# Editing a minibinder against (d)CMP kinase

The target is (d)CMP kinase from Candidatus Roizmanbacteria.

Target sequence: MKYRHITLSGNICSGKSTVAQLLHKKLGWKFYSTGKYFREKAKKEGLSLYFAEEQNDAETRIADDYVASLLKNKEHYVIDAWLGGYLARNMDHVYRLYLAAQEETRIYRYSQREGISDQKAAKQIHERERFLLSKLRAIYKTDDFFNSKHYNRVFETDNLPPEVIVDEIIKAVQS

Starting binder sequence: MTRVERIMERAAELVGDNYDMWWRLKFIYRDYKSGEITDEQAIKKLEALIKEYVELNDIEDFDYDKFFN

The two are predicted to dock like this:
Amino acid sequence: MKYRHITLSGNICSGKSTVAQLLHKKLGWKFYSTGKYFREKAKKEGLSLYFAEEQNDAETRIADDYVASLLKNKEHYVIDAWLGGYLARNMDHVYRLYLAAQEETRIYRYSQREGISDQKAAKQIHERERFLLSKLRAIYKTDDFFNSKHYNRVFETDNLPPEVIVDEIIKAVQS
Amino acid sequence: MTRVERIMERAAELVGDNYDMWWRLKFIYRDYKSGEITDEQAIKKLEALIKEYVELNDIEDFDYDKFFN
Repeated sequence: MKYRHITLSGNICSGKSTVAQLLHKKLGWKFYSTGKYFREKAKKEGLSLYFAEEQNDAETRIADDYVASLLKNKEHYVIDAWLGGYLARNMDHVYRLYLAAQEETRIYRYSQREGISDQKAAKQIHERERFLLSKLRAIYKTDDFFNSKHYNRVFETDNLPPEVIVDEIIKAVQS
Repeated sequence: MTRVERIMERAAELVGDNYDMWWRLKFIYRDYKSGEITDEQAIKKLEALIKEYVELNDIEDFDYDKFFN
């Protein structure tokens, strides 16, 4: 098998989580998402500190280093990580995917999911994206994380069912 | 600690390995603490979030009554 791991990156509400879980189920590969530190923090620190904006630069590096360590593992992983494709950009054994959708589509999906107005959805999406991009630029000294050259495949998900996307990915990694 | 906050602690422990759901929980908490949403509105949003997590992760026999008490 040419590929040992799959990384899924993508815009907020591009369908990434749905595709990741379907791949996990259909391939039987292990699943990892880059949220582990938030779970541990919730247990230790109480809600106020947990939701203060709180993954500092050292914690971010540790989380990204853990993803990098999984990508060297001989087990098979589906990794749902915003920076996964960038971190794996020089690893030929990793199938690196980016899922995108138009901003209007993502705002609509987000607003329906959260039960909020399109205006509030747009603000929340922009807050999340601005925060993460600013942090990553400070840590890694680049803004080139999502350049298509880092990915084997980019999917525009606006009008593609998740099952179609998953079937194409499975063909590519099993071929 | 209010009932909403107790449910939010359970939610944080359950979904905290999902960065997207962490942000969504954070926004619910912020709206609740600011008074923008009521206890009932917060619980409705938490129910939707937990149902999504349970379905996404194919969790069998999840006890919603226990979780939301």

All structures and binding effects described here are predicted by computation, and none is a laboratory measurement.

## Round 1

What happens when the binder takes Y19→E in helix 2 and L56→Y in helix 3? It is predicted to bind better, and this design becomes the current lead.

L56 rests against target Q21. Tyrosine keeps that contact, adds a backbone hydrogen bond there, extends to target S17 and F31, and hydrogen-bonds to target D80. A ring tipped with a hydroxyl plausibly suits this mix of aromatic and polar neighbours. Meanwhile, binder position 19 gives up its contact with target F38. The tyrosine is the likelier source of the gain, though neither edit is tested alone.

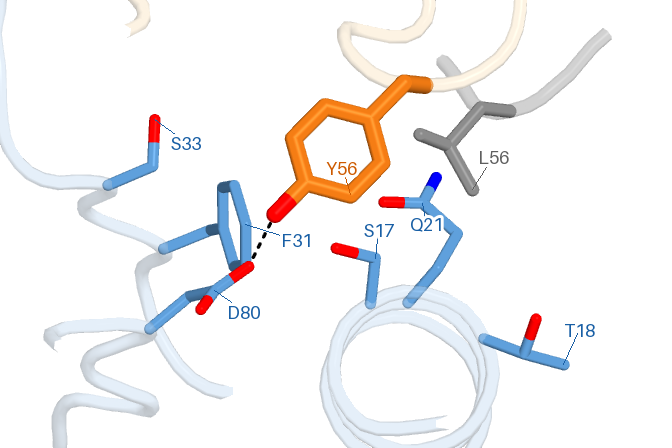
L56→Y near target S17, Q21, F31 and D80, with the old side chain gray, the new one orange and target residues blue. The close-ups each come from a single predicted structure, whose polar contacts are dashed; the text counts only contacts that most of the models share.

## Round 2

How does the binder respond to F27→Y in helix 2 and F67→L in helix 4? Predicted binding is about the same, so the current lead stays.

Either ring at 27 lies against target Q124, E127 and R128. Tyrosine adds hydrogen bonds to target E127 and the Q124 backbone, perhaps only replacing bonds those groups would make with water. Binder position 67 has no lasting target contact with either residue.

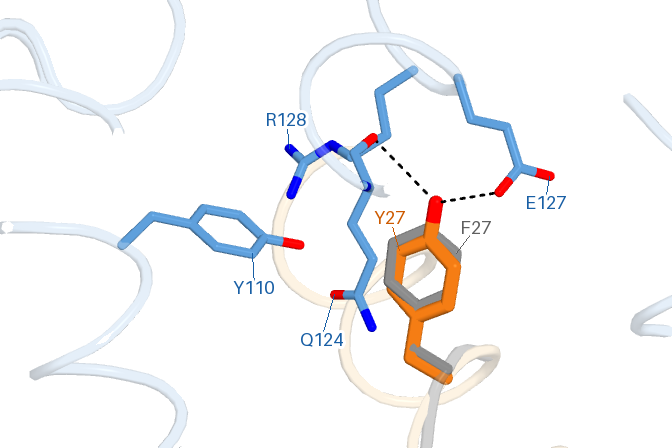
F27→Y beside target Q124, E127 and R128.

## Round 3

What about E5→D and V15→A, which shorten two side chains in the binder's first helix? The result is a predicted gain, and both edits pass into the current lead.

Position 5 only grazes target L47, before and after, and A15 just reaches target G35. The larger changes lie elsewhere. Binder G16 gains a backbone hydrogen bond to target Y50, binder E19 a salt bridge to target R128, and binder W22 a contact with target E53. Some contacts go, including binder D20's bridge to target R113. The smaller residues may let the binder settle differently, but their own contacts do not explain the gain.

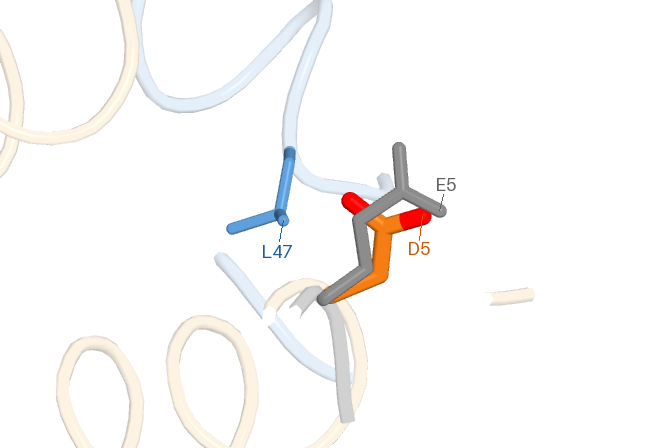
E5→D near target L47.

## Round 4

What follows from W22→H and K26→F, a turn apart on the binder's helix 2? Predicted binding is much weaker, and the pair is dropped.

W22 spreads across target Y50, F51, E53 and E54. The smaller histidine keeps the hydrogen bond to the target Y50 backbone but loses both glutamate contacts. F26 still touches target F51, yet lacks the amine that lets lysine donate a hydrogen bond to that residue's backbone. Either change could be costly.

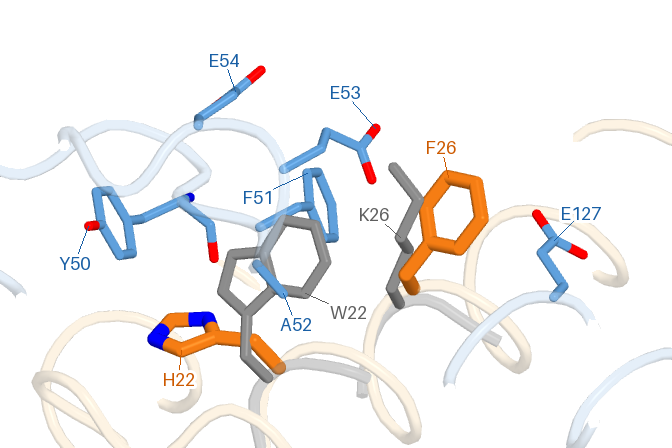
W22→H and K26→F around target Y50, F51, E53 and E54.

## Round 5

Suppose the binder's acids change length, with D20→E in helix 2 and E52→D in helix 3? This is predicted to impair binding, so the current lead stands.

D20 pairs with target R128, and the longer glutamate reaches target R113 as well. However, neighbouring binder E19 loses its own bridge to that same R128, so the acids may be competing. Binder position 52 remains on the fringe of target R113. A new salt bridge has to be weighed against what disappears around it.

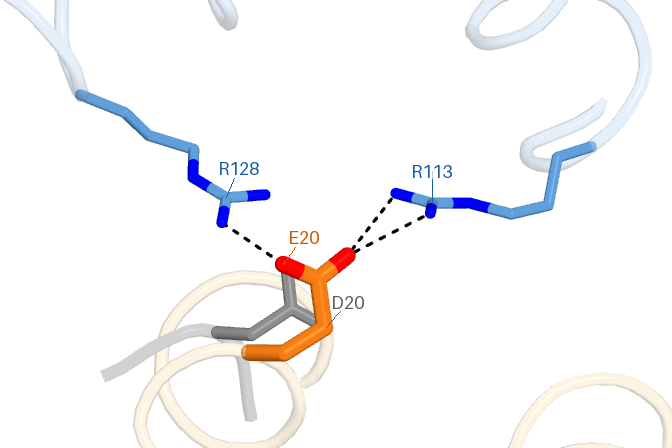
D20→E with target R113 and R128.

## Round 6

How does the binder fare with F27→A in helix 2 and Y56→E in helix 3? The predicted loss is large, and neither edit is kept.

The variant cannot be placed reliably on the target, so its contacts are unknown. Alanine removes the ring lying along target Q124, E127 and R128. Glutamate removes the ring beside target F31 and would bring negative charge toward target D80. Losing two separate anchors probably accounts for the result.

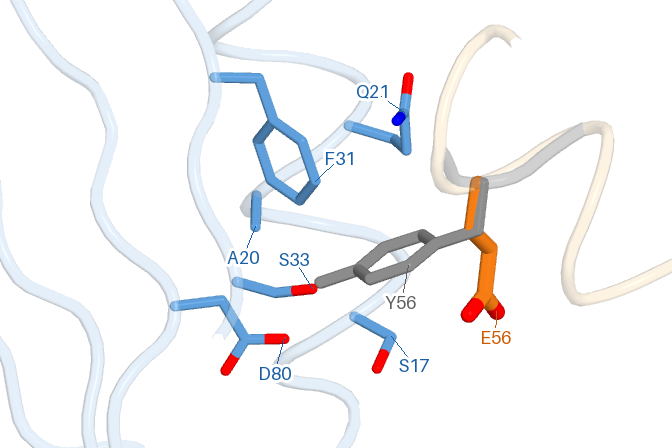
Y56→E laid onto the earlier design's pose, near target Q21, F31 and D80.

## Round 7

What do A12→V in helix 1 and K26→R in helix 2 do? The binder is predicted to bind worse, leaving the current lead in place.

Valine extends alanine's contact with target Y50 to target L47 and F51. Arginine preserves lysine's interactions with target F51 and adds a salt bridge to target E127. These contacts do not explain the loss. Valine's branched side chain is less comfortable in a helix than alanine's, which is one possible cost.

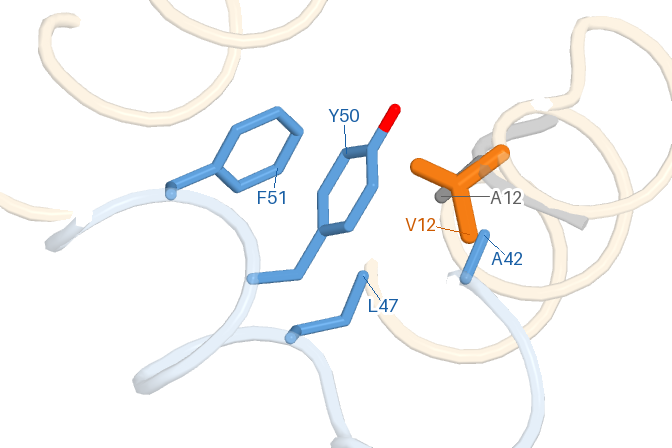
A12→V among target L47, Y50 and F51.

## Round 8

Where do D17→F, in the binder's first loop, and K26→N, in helix 2, take the design? They bring a predicted loss and are set aside.

D17 sits against target G35 and F38 and hydrogen-bonds to target Q55. Phenylalanine touches target F38 and E59 but cannot make that bond. N26 loses both the contact and the hydrogen bond with target F51, perhaps because it is too short. The whole binder shifts, and its A12 and G16 let go of target Y50.

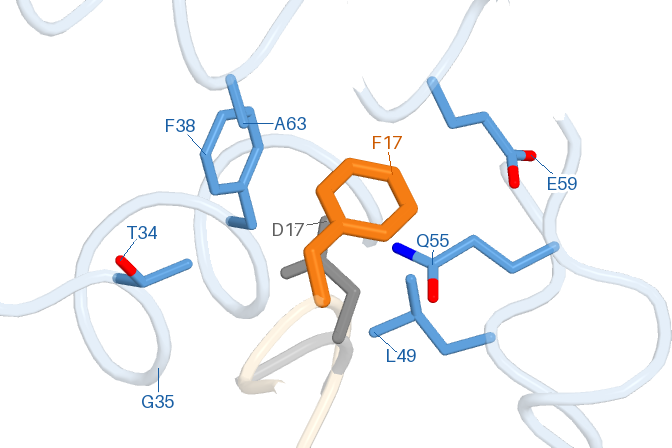
D17→F near target G35, F38, Q55 and E59.

## Round 9

What if F27→Y returns, this time with N18→T in the binder's first loop? Predicted binding is weaker, and the current lead is unchanged.

Y27 makes the same hydrogen bonds as in round 2. Threonine, like asparagine, only skims the target around S33 and G35, while binder W22 loses target E54. The earlier neutral result casts suspicion on the loop edit, although that comparison involves a different lead and another accompanying edit.

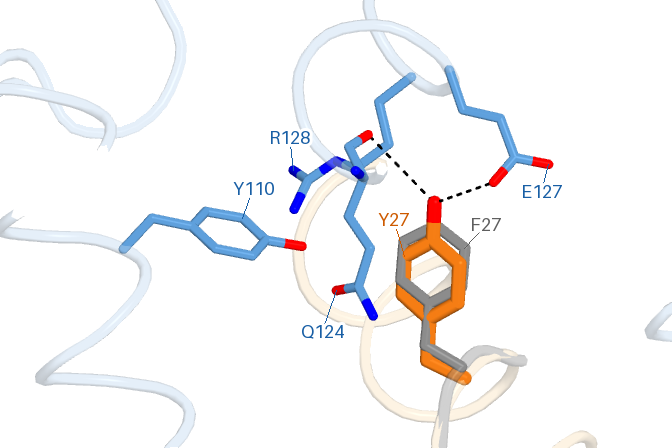
F27→Y alongside target Q124, E127 and R128.

## Round 10

What comes of K26→D in helix 2 together with E36→M in the following loop? The binder is predicted to bind far worse, and both edits are discarded.

Aspartate cannot supply lysine's hydrogen bond to the target F51 backbone, and it makes no lasting target contact. Uncharged methionine forfeits E36's salt bridge with target K120. Binder helix 1 also loses contacts with target L47 and Y50, suggesting that the disturbance spreads.

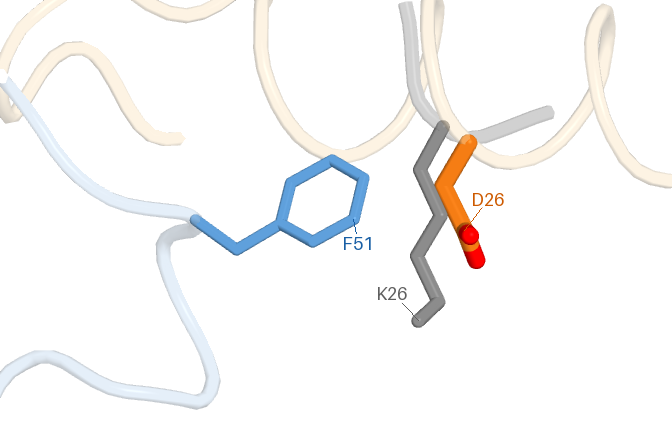
K26→D near target F51.

## Round 11

What is the effect of turning two binder acids into amides, with D20→N and E52→Q? It is predicted to impair binding, so the acids stay.

N20 still hydrogen-bonds to target R128, but the salt bridge is gone, as is binder F27's contact with that arginine. Position 52 remains marginal beside target R113. Removing negative charge near two arginines plausibly weakens the attraction.

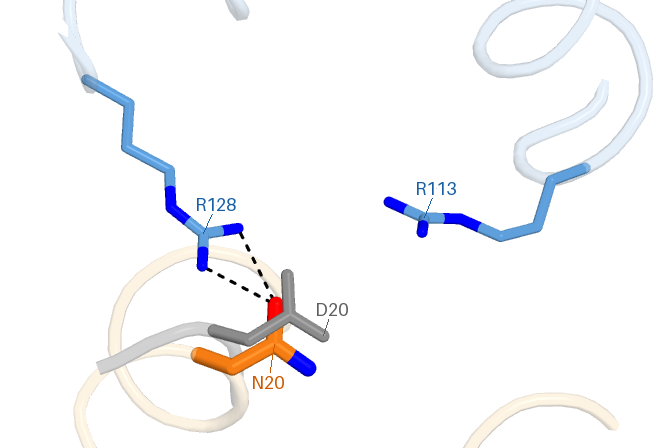
D20→N near target R113 and R128.

## Round 12

How do E13→D in helix 1 and R24→P in helix 2 play out? Predicted binding is far weaker, and the current lead holds.

No dependable bound arrangement emerges. In the current lead, E13 leans on target K43, while R24 lies against target R113, despite their like charges, and pairs with target E114. Proline removes that charge and the backbone NH a helix needs, so it may distort the binder's main contact helix.

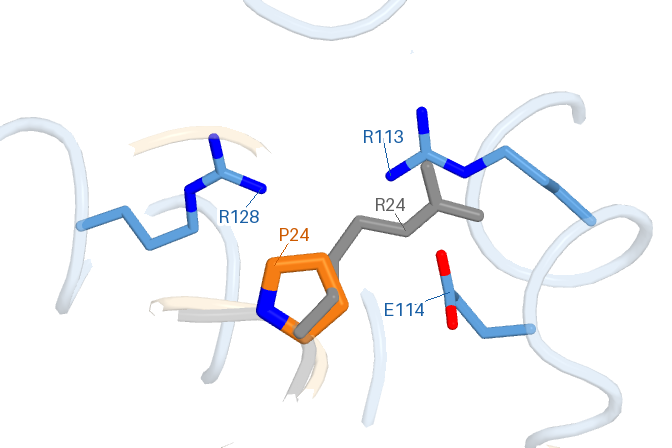
R24→P laid onto the earlier design's pose, near target R113, E114 and R128.

## Round 13

What happens with K26→E in helix 2 and K45→R in helix 3? There is a large predicted loss, and the binder keeps both lysines.

Glutamate is longer than round 10's aspartate, but it cannot donate the hydrogen bond either and only brushes target F51. R45 loses lysine's hydrogen bond to the target E114 backbone, despite keeping the charge. Binder helix 1 also slips from target L47 and K43. Both backbone bonds may matter, and this pair cannot separate them.

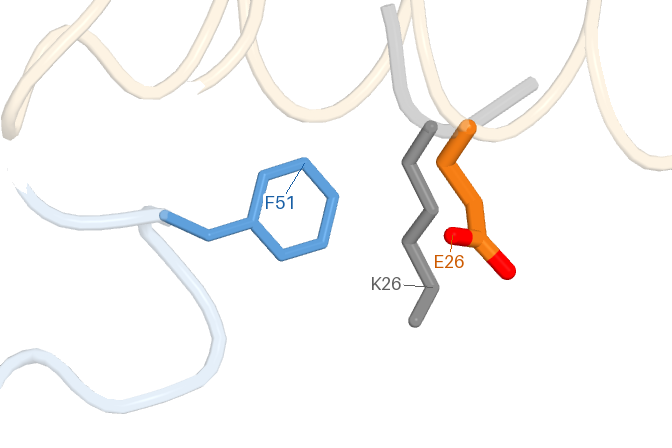
K26→E near target F51.

## Round 14

What should we expect from D5→G in the binder's first helix and N18→L in the loop after it? The design is predicted to bind much worse and is not carried forward.

Glycine loses a faint contact with target L47, while leucine settles against target G35. More telling, perhaps, binder M8 and E9 leave target L47, and binder E13 leaves target K43. Glycine may loosen the helix, or leucine may reshape the loop that positions it.

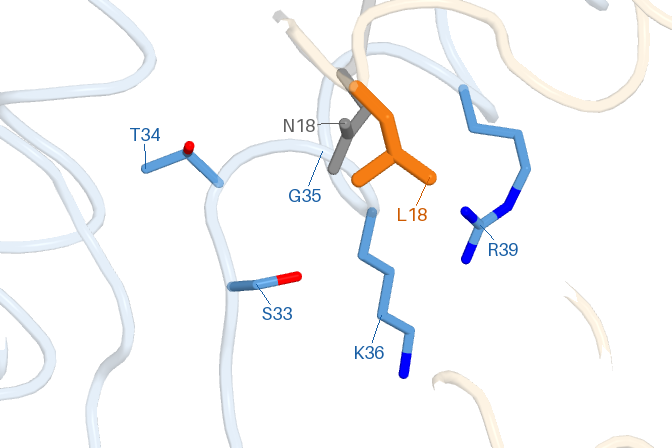
N18→L near target S33, T34 and G35.

## Round 15

How does the binder handle D20→E combined with Y56→W? Predicted binding is much weaker, so the current lead remains.

E20 again bridges target R113 and R128 while binder E19 loses its bridge. Tryptophan touches target S17 and Q21, but loses target F31 and the hydrogen bonds to target Q21 and D80. The loss exceeds that of round 5, which also contains D20→E, suggesting that this site wants tyrosine's particular shape and hydroxyl.

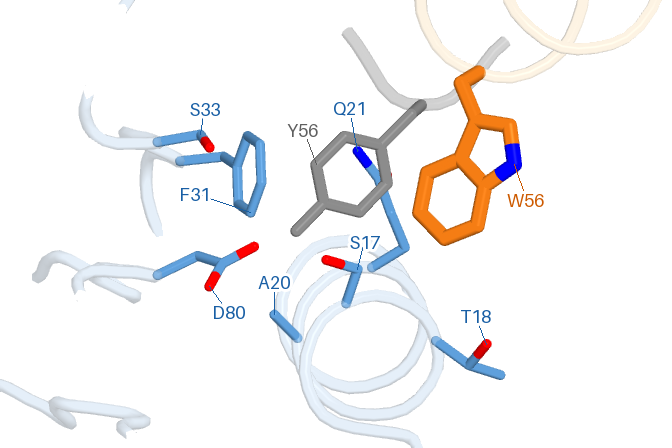
Y56→W near target S17, Q21, F31 and D80.

## Round 16

And if D20→E comes with L25→A, also in the binder's helix 2? The pair is predicted to bind worse and is left behind.

E20 reaches both target arginines as before. Alanine loses leucine's contact with target F51, and binder M8 comes away from target L47 and F51. L25 may support a shared hydrophobic cluster, though D20→E appears in other losses and could contribute here.

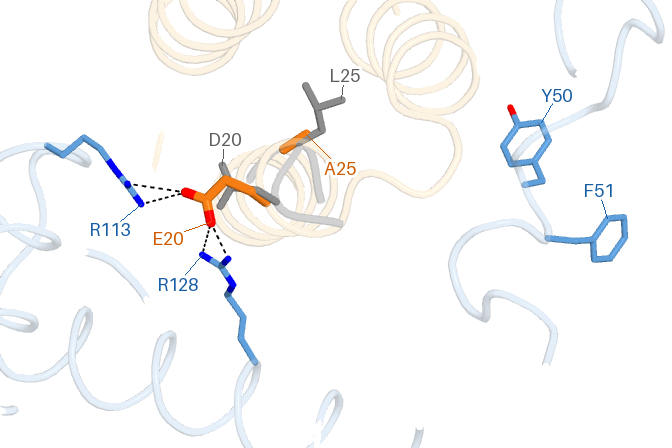
D20→E and L25→A with target Y50, F51, R113 and R128.

## Round 17

What do L14→M in helix 1 and E55→Q in helix 3 change? They give a predicted loss, and the current lead is retained.

Both binder positions are peripheral. Methionine loses leucine's slight contact with target R39, and position 55 grazes target Q21 either way. Binder E19's bridge to target R128 disappears, but the edited residues' own contacts offer little explanation.

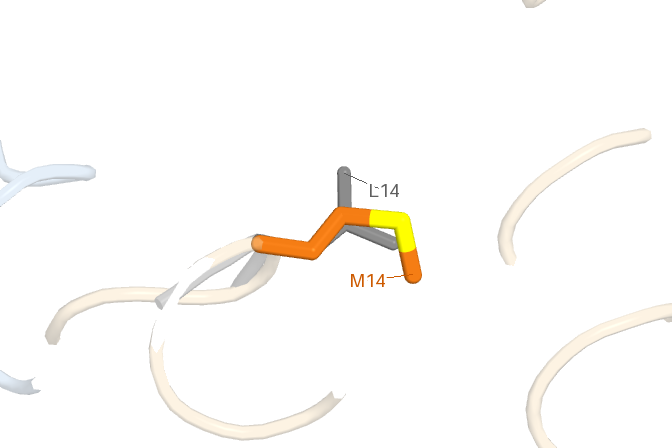
L14→M, with no target residue close enough to be drawn.

## Round 18

What results from D5→A and E13→D, both in the binder's first helix? Binding is predicted to be weaker, and neither edit is adopted.

Position 5 stays at the edge of target L47. The shorter D13 only skims target R39 and K43, where glutamate rests against the lysine. Binder W22 and K26 also lose their hydrogen bonds to the backbone of target Y50 and F51, so a small change in seating may carry across helices.

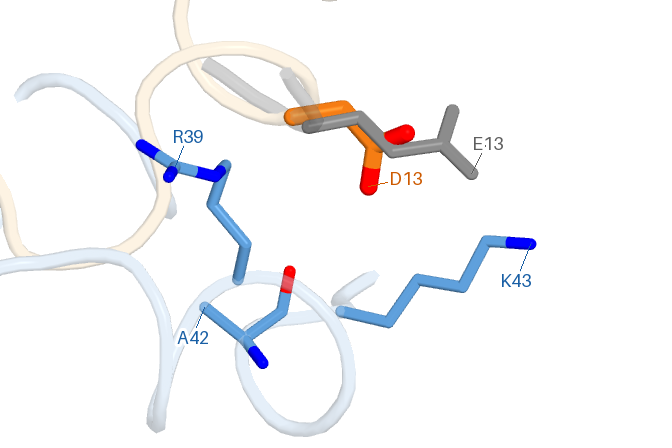
E13→D near target R39, A42 and K43.

## What this target wants from a binder

The best design is the lead from round 3, carrying E5→D, V15→A, Y19→E and L56→Y. It is predicted to bind far better than the starting binder, with a confidently modelled interface.

Final binder sequence: MTRVDRIMERAAELAGDNEDMWWRLKFIYRDYKSGEITDEQAIKKLEALIKEYVEYNDIEDFDYDKFFN

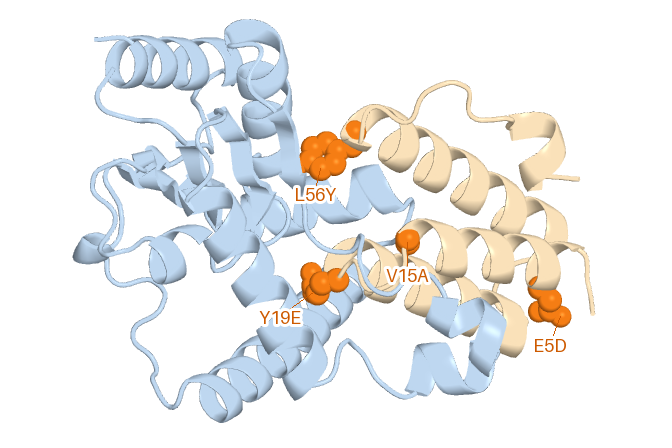
The final complex, with the target pale blue, the binder pale orange and side chains that differ from the start as orange spheres.

Because the edits come in pairs, preferences at single positions are inferences. The predictions favor covering target L47, Y50 and F51 with binder M8, A12, W22, L25 and Y29, with a small residue at 12 and a broad ring at 22. Binder W22 and K26 also hydrogen-bond to the target backbone there, and every design replacing that lysine is predicted to bind worse.

Along target Q124, E127, R128 and F131, the predictions favor aromatic binder residues at 23 and 27. Complementary charges surround them: binder E19 and D20 meet target R128, binder R24 meets target E114, binder R30 meets target E127, and binder D31 and E36 meet target K120. Binder D17 and K45 add hydrogen bonds to target Q55 and the E114 backbone. At binder position 56, tyrosine is favored, fitting against target F31 while bonding to target D80.

The predictions argue against proline or glycine in the contact helices, an acid at binder position 26, and lengthening or neutralizing binder D20. They also favor judging the interface as a whole, since an extra contact at the edited residue often comes with losses elsewhere.